# Substitutions in a two-helix minibinder against a DjlA domain protein

The target, a co-chaperone DjlA N-terminal domain-containing protein from Bacteroidota: MSTSPKGRSIKLEHFANLVALAYSDNFLDEQEQAFLSERAEEYGLPADEVQKLIKTADELKFIVPLNEEEKEEQLSDIVYMAMIDGDVHEKEYQLCLAIAEKLGFRKKDLDYVIELTKKLWS

The starting minibinder, 69 residues long: QLRRELRRARRRFIYMAIRIRRAYRRYRRAAKEGGSPEELAAILGRIQYYFIIAKILLRLIRIIKRILQ

Predicted complex (target, then binder):
């Protein structure tokens, strides 16, 4: 079931969204690259599809998923990526907020998750 | 590798926190709209399940951080 073409398509779309967001600020640091590589591996994405997405990263648009569970999973990875160095900088916070609202989350929901996560990083 | 497991556990913890937050909002909405006792209990059961997973993940994260120090 987890290996069906349908499941891979959802996972590929999820990964593409992460790539789009990581490249949107024109900086992709070493920790973000490692995170993306790990997620691609965990999803079992073919290397050629991953390379294709990375090569076209500047053309990728964030696509809001239809599935509510996937919205939650995308927000989780986005928050993790924004906090990868232990804090959320203003530019990253505004990006997280914009995406959270598109995914149907409120600002106070995002703020709660970020504050809770900060305590884990400390 | 432990650093990889730490990153994975942190991501899963964040995911549980988001699910708990959303499930709690569903509970409040259902209660306000006169949801049946069975519906309310089901939502609470899901919240309890998510809390159990989150607690396990939090403990795992703390253990891994101590080992990596």
């Amino acid at each position: 079931m987890s290996t069906s073409p349908k499941g891979r398509s959802i996972k590929l779309e999820h990964f593409a969204n992460l790539v789009a967001l990581a490249y949107s600020d024109n900086f992709l640091d070493e920790q973000e690259q490692a995170f993306l590589s790990e997620r691609a591996e965990e999803y079992g994405l073919p290397a050629d599809e991953v390379q294709k997405l990375i090569k076209t990263a500047d053309e990728l648009k964030f696509i809001v998923p239809l599935n509510e569970e996937e919205k939650e999973e995308q927000l989780s990875d986005i928050v993790y990526m924004a906090m990868i160095d232990g804090d959320v900088h203003e530019k990253e916070y505004q990006l997280c907020l914009a995406i959270a609202e598109k995914l149907g989350f409120r600002k106070k929901d995002l703020d709660y998750v970020i504050e809770l996560t900060k305590k884990l990083w400390s | 590798q432990l650093r990889r497991e730490l990153r994975r556990a942190r991501r899963r913890f964040i995911y549980m926190a988001i699910r708990i937050r959303r499930a709690y909002r569903r509970y409040r909405r259902a209660a306000k709209e006169g949801g049946s006792p069975e519906e309310l209990a089901a939502i609470l059961g899901r919240i309890q399940y998510y809390f159990i997973i989150a607690k396990i993940l939090l403990r795992l994260i703390r253990i891994i951080k101590r080992i990596l120090q």

The site was mostly helical. It included an acidic patch around target Glu38, Glu41 and Glu42, another around Glu69, Glu72 and Glu73, and a largely nonpolar stretch running from Phe105 past Val113 and Tyr80 to Leu120 and Trp121. The binder laid its arginine-rich first helix across this surface, while its second helix reached target Leu120.

Every structure and binding outcome described here came from computation, with nothing measured at the bench. A script chose the substitutions, and each step was built on and compared with the current lead, initially the starting design.

## Step 1: R11D

R11D was predicted to impair binding severely and was discarded. Arg11, in the binder's first helix, had rested against target Phe35, Arg39 and Tyr80, formed a salt bridge with Glu42 and hydrogen-bonded to Ser76 through backbone. The variant could not be placed reliably on the target. Aspartate probably lacked the reach for those contacts, and it brought negative charge toward an acidic patch.

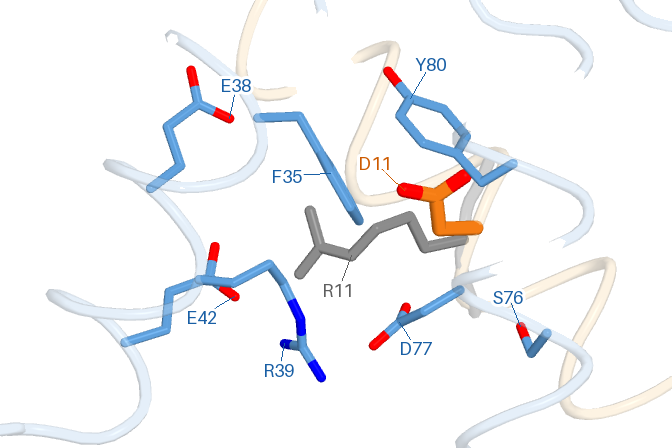
R11D overlaid on the earlier pose near target Phe35, Arg39, Glu42 and Tyr80, with the old side chain gray, the new one orange and target residues blue. These views use one predicted model apiece and draw its polar contacts as dashes; the discussion ignores those that don't recur across predictions.

## Step 2: I18A

With I18A, predicted binding weakened drastically, and the starting design remained the lead. Binder Ile18 had nestled among target Glu72, Leu75, Ser76, Phe105 and Val113. No trustworthy complex emerged for the variant, but alanine's lone methyl group would likely leave this largely nonpolar pocket underfilled.

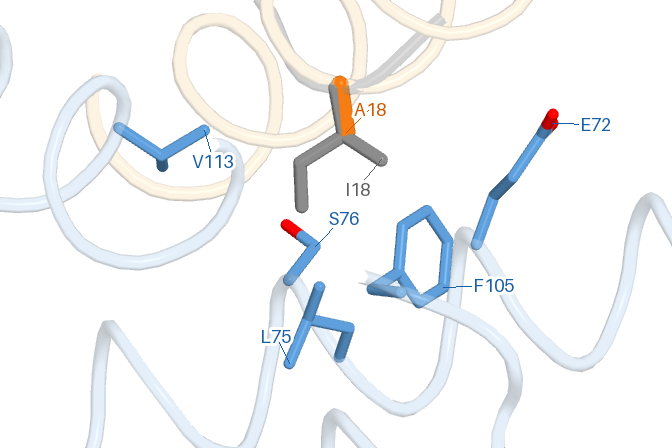
I18A overlaid on the earlier pose, among target Glu72, Leu75, Ser76, Phe105 and Val113.

## Step 3: R25N

R25N was expected to enhance affinity and became the current lead. Farther along the first helix, binder Arg25 had formed a salt bridge with target Asp109 while pressing against the similarly charged Arg106. Asn25 hydrogen-bonded to Asp109 instead, so a neutral amide plausibly kept a useful partner while relieving repulsion. Elsewhere, binder Phe13 reached target Thr117, while binder Arg22 and Leu58 lost some contact.

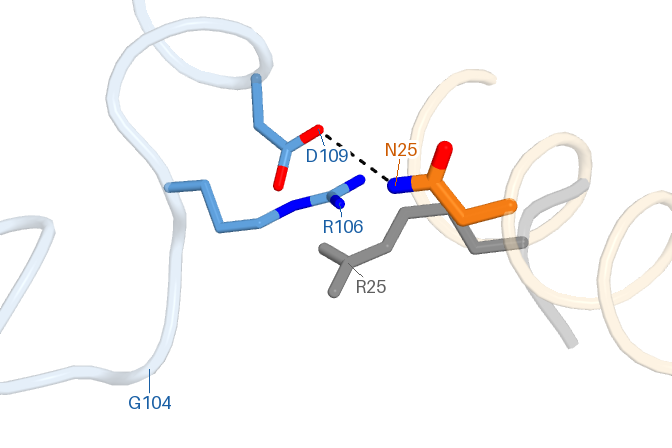
R25N beside target Gly104, Arg106 and Asp109.

## Step 4: F13W

F13W left predicted binding essentially unchanged and was not adopted. Binder Trp13 lay against target Leu116, Thr117 and Leu120, just as phenylalanine had. Small gains and losses of contact appeared around it, but the larger ring seemed to offer no net advantage on this patch.

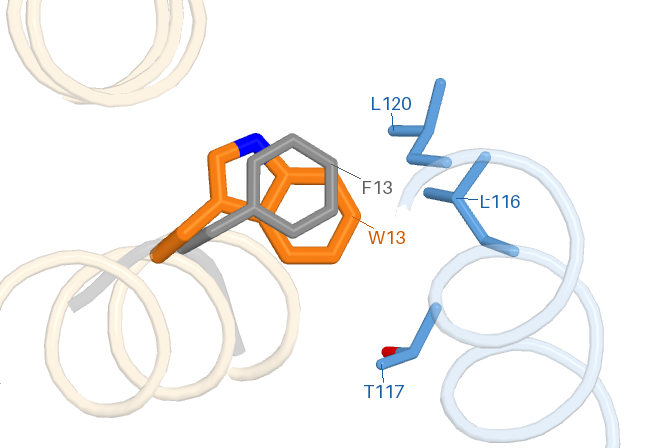
F13W against target Leu116, Thr117 and Leu120.

## Step 5: F13W/R22G

The pair F13W/R22G was predicted to boost binding, and both substitutions were carried forward. Trp13 kept the same partners. Binder Arg22 had formed salt bridges with target Glu68 and Glu72 and touched Phe105, whereas Gly22 only grazed Glu72 and Phe105.

Since F13W alone had been neutral, the gain pointed to R22G, at least alongside Trp13. That was surprising, as glycine gave up salt bridges and usually destabilizes helices. Removing the long side chain may have let its neighbors settle: binder Arg19 now leaned on target Glu72, and binder Arg26 paired with the same glutamate.

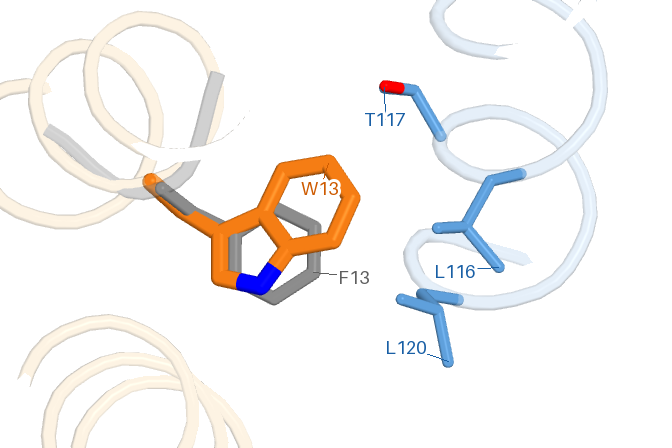
F13W, one of the two substitutions, with target Leu116, Thr117 and Leu120.

## Step 6: R10K/Y15L/R21V

R10K/Y15L/R21V was predicted to bind more tightly and took over as the current lead. On the binder's first helix, Lys10 kept arginine's contact with target Trp121. Leu15 retained tyrosine's contacts with target Glu73 and Ser76, but not Glu72.

Binder Arg21 had paired with target Asp109 uncomfortably close to Arg106. Val21 gave up the salt bridge, stayed against Asp109 and Tyr112, and added Phe105. This echoed R25N in removing positive charge near Arg106, although none of the three substitutions was tested alone.

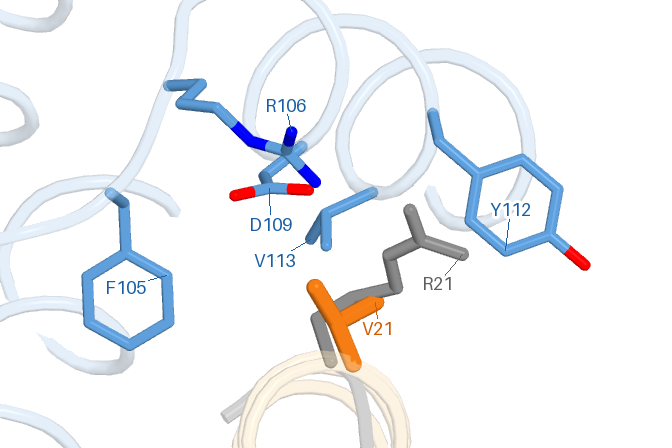
R21V among target Phe105, Arg106, Asp109, Tyr112 and Val113.

## Step 7: L15S/I18D

L15S/I18D was expected to reduce affinity sharply and was rejected. Binder Leu15 had covered target Glu73 and Ser76, and Ile18 had filled the pocket beside Leu75, Phe105 and Val113. The variant had no dependable binding pose. Burying aspartate among nonpolar groups and next to target Glu72 was a likely cost, though the smaller serine may also have contributed.

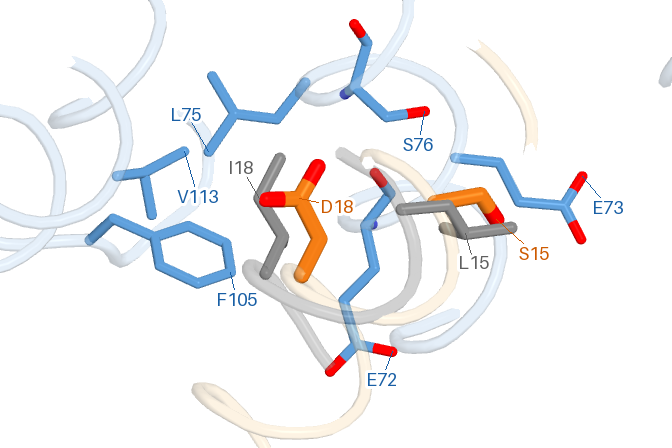
L15S/I18D overlaid on the earlier pose, with target Glu72, Glu73, Leu75, Ser76, Phe105 and Val113.

## Step 8: R4H

R4H scored level with the current lead, which stayed in place. Near the binder's N-terminus, Arg4 had formed a salt bridge with target Glu41. His4 instead touched and hydrogen-bonded to target Glu38, apparently an even trade of polar interactions at the edge of the site.

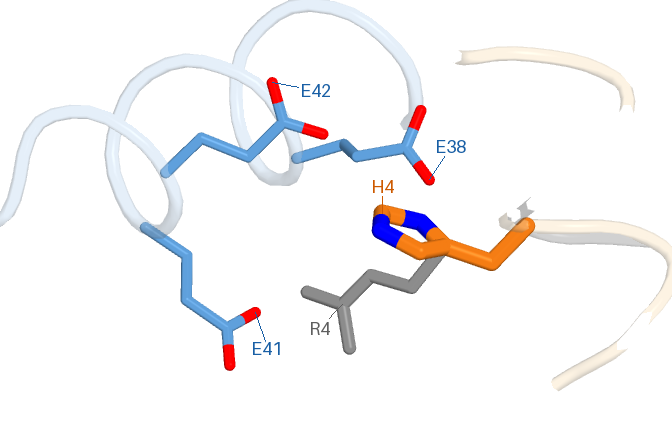
R4H near target Glu38, Glu41 and Glu42.

## Step 9: R4H/W13L/R26E

Together, R4H/W13L/R26E were predicted to diminish binding, and none was kept. Binder His4 traded target Glu41 for contact with Glu38 and a hydrogen bond to Glu42. Leu13 held on to target Leu120 but lost Leu116 and Thr117. Glu26 lost arginine's salt bridge to target Glu72 and found no lasting partner.

R4H had been neutral alone, so suspicion fell on the reduced nonpolar coverage at 13, the charge reversal at 26, or both.

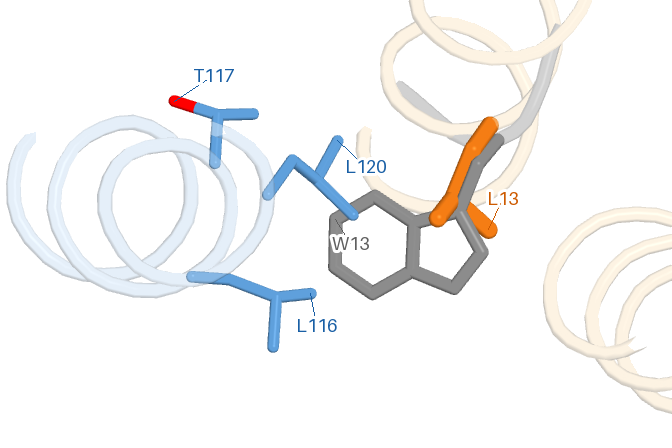
W13L beside target Leu116, Thr117 and Leu120.

## Step 10: R3E/I18V

R3E/I18V was predicted to improve binding, making it the new lead. Binder position 3 had no persistent target contact with either side chain. Val18 kept all of isoleucine's partners, including target Leu75, Phe105 and Val113, so a slightly smaller branched residue still appeared to fit.

Next door, binder Arg19 gained a salt bridge with target Glu72 and a hydrogen bond to the backbone of Glu69, while binder Trp13 slipped off Thr117. The contacts did not reveal which substitution was responsible for the gain.

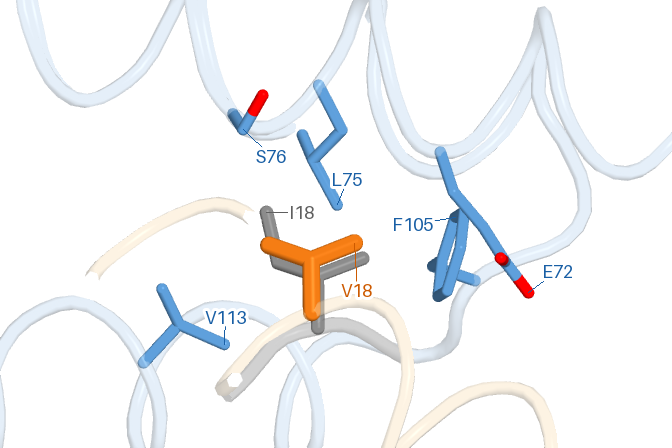
I18V among target Glu72, Leu75, Ser76, Phe105 and Val113.

## Step 11: I61K

I61K was expected to enhance affinity and was carried forward. In the binder's second helix, Ile61 had leaned against target Leu120. Lys61 hydrogen-bonded to that residue's backbone and lay along Trp121. Lysine probably suited this spot because its hydrocarbon stem can cover a ring while its amino group reaches a carbonyl near the end of the target helix.

Binder Ala9, Lys10 and Trp13 also gained contact with target Trp121, Tyr80 and Thr117, respectively. Losses included binder Lys65's hydrogen bond to the Leu120 backbone.

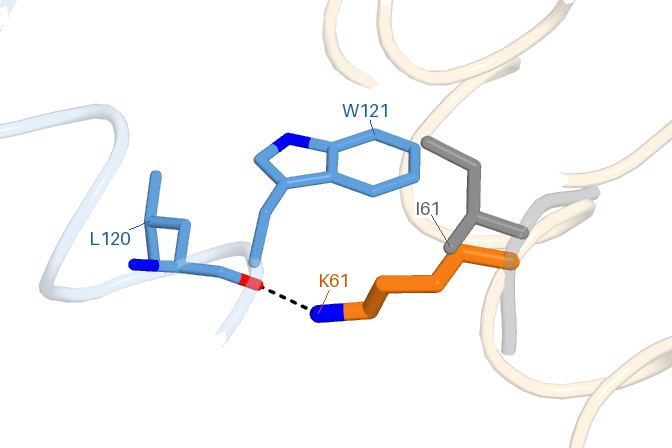
I61K beside target Leu120 and Trp121.

## Step 12: R11Y/L58Y

The R11Y/L58Y variant was predicted to bind more weakly and was set aside. Binder Tyr11 hydrogen-bonded to target Arg39 and Asp77 and stayed against Tyr80, but lost Phe35 and the Glu42 salt bridge. On the second helix, Tyr58 kept leucine's contact with target Leu120 but lost Trp121.

Either loss could have mattered. Removing a positive charge beside target Arg39 and adding hydrogen bonds was not enough to carry this pair.

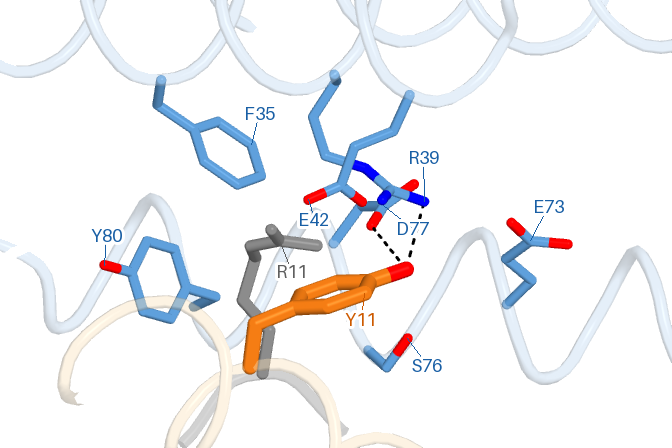
R11Y with target Phe35, Arg39, Glu42, Ser76, Asp77 and Tyr80.

## Step 13: I14L

I14L made no appreciable difference to predicted binding, so isoleucine stayed. Binder Ile14 had touched target Ser76, Val79, Tyr80 and Thr117, while leucine reached only Val79 and Tyr80. Those nonpolar contacts may have been sufficient, although binder Arg8 also picked up a salt bridge with target Glu42.

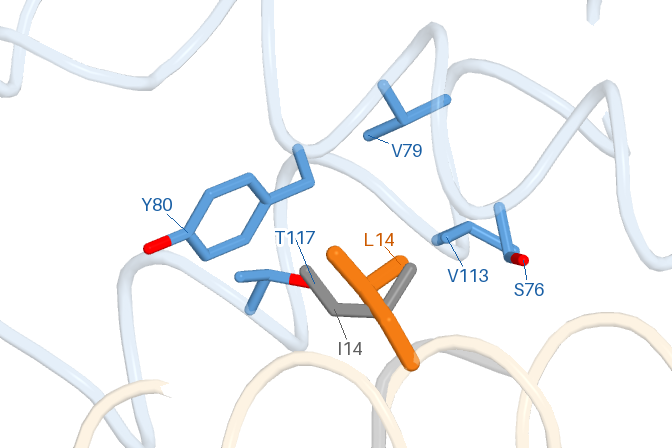
I14L among target Ser76, Val79, Tyr80, Val113 and Thr117.

## Step 14: R8L/V18G

R8L/V18G scored below the current lead and was dropped. Binder Arg8 had only brushed target Glu42, and Leu8 made no stable contact. Gly18 abandoned target Leu75, Ser76, Phe105 and Val113, keeping just a faint touch on Glu72.

The emptied pocket was the likelier cause, in line with I18A. The predicted penalty was milder than alanine's, but the binder had changed considerably in between, so the two were not directly comparable.

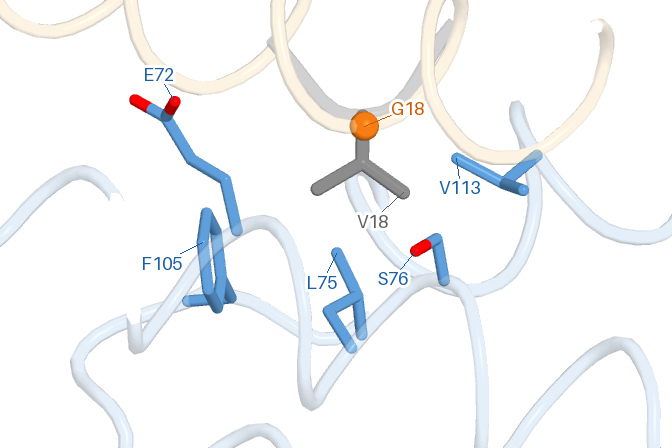
V18G with target Glu72, Leu75, Ser76, Phe105 and Val113.

## Step 15: K10M/G22K/K61F

K10M/G22K/K61F was predicted to diminish binding greatly, and the lead was retained. Binder Met10 preserved lysine's contacts with target Tyr80 and Trp121. Lys22 restored salt bridges to target Glu68 and Glu72 and lay against Phe105, while neighboring binder Val21 lost Phe105. Phe61 lost both the hydrogen bond to the target's Leu120 backbone and the contact with Trp121.

The result fit the earlier preferences for lysine at 61 and for no long side chain at 22, though the blame could not be divided. Extra salt bridges again proved an unreliable guide.

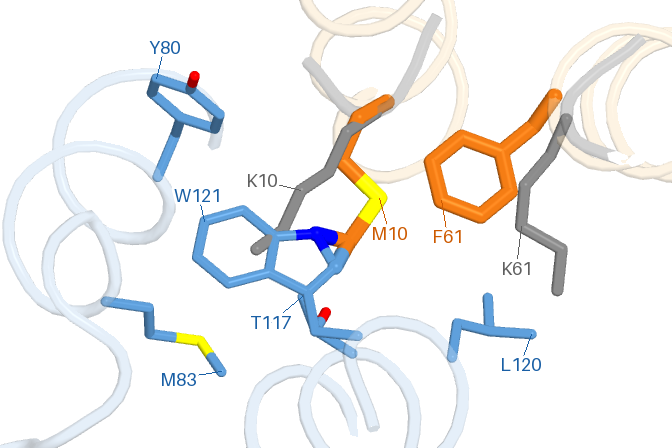
K10M and K61F with target Tyr80, Met83, Thr117, Leu120 and Trp121.

## Step 16: R7H/R11L/V18G

For R7H/R11L/V18G, the expected drop in affinity was large, and the variant was discarded. Binder His7 lost arginine's salt bridge with target Glu38 and merely skimmed Tyr80. Leu11 kept target Phe35 and Tyr80 but lost Arg39 and the Glu42 salt bridge. Gly18 again vacated its pocket.

Binder Arg8 and Arg12 took over the pairings with Glu38 and Glu42, without rescuing the design. The fall exceeded that of step 14, suggesting that replacing Arg7, Arg11 or both added to the cost of Gly18.

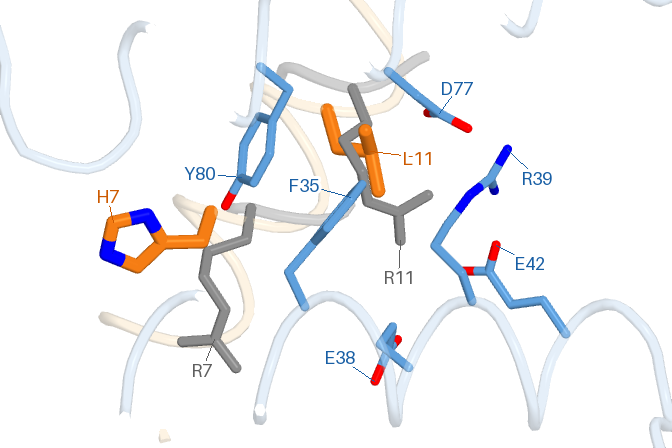
R7H and R11L near target Phe35, Glu38, Arg39, Glu42, Asp77 and Tyr80.

## Step 17: R29E

R29E had little effect on predicted binding and was not kept. Neither arginine nor glutamate at this first-helix position held a contact with the target, which probably explained why reversing the charge was tolerated.

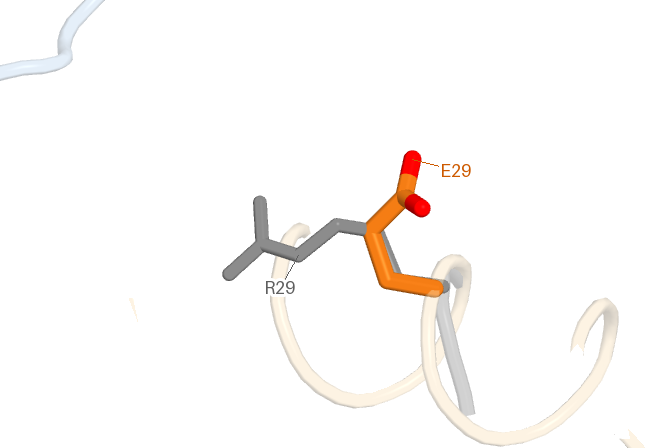
R29E, with no target residue close enough to be drawn.

## What the predictions favor

The best design overall came from step 11 and carried R3E/R10K/F13W/Y15L/I18V/R21V/R22G/R25N/I61K. It was predicted to bind far more tightly than the starting design, with a confidently modelled interface.

Its sequence: QLERELRRAKRRWILMAVRIVGAYNRYRRAAKEGGSPEELAAILGRIQYYFIIAKILLRLKRIIKRILQ

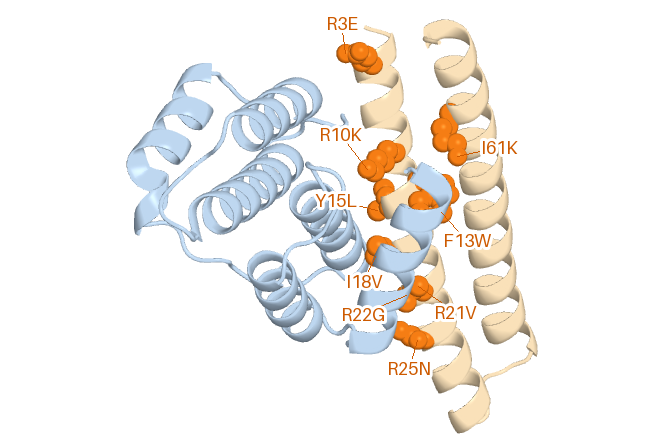
The final complex, with the target pale blue, the binder pale orange and side chains that differ from the start shown as orange spheres.

The predictions favored a nonpolar core on the binder's first helix. Position 18 suited valine or isoleucine against target Leu75, Phe105 and Val113, and every variant with alanine, glycine or aspartate there scored lower. Position 14 accepted isoleucine or leucine against target Val79 and Tyr80. At 13, phenylalanine and tryptophan both covered target Leu116 and Leu120, while leucine covered less.

Charge was best placed selectively. Binder Arg11 spanned target Phe35, Tyr80 and Glu42, and no variant replacing it matched its lead. Binder Arg7, Arg19 and Arg26 also paired with target glutamates, though their individual worth was not isolated. Near target Arg106 and Asp109, the predictions preferred neutral asparagine at 25 and, less certainly, valine at 21. On the second helix, they favored lysine at 61, able to reach both the target's Leu120 backbone and Trp121.

The things to avoid, by these predictions, were an empty or charged pocket at 18, an acid at 11, arginine at 25 beside target Arg106, and probably a long basic side chain at 22, even one that adds salt bridges.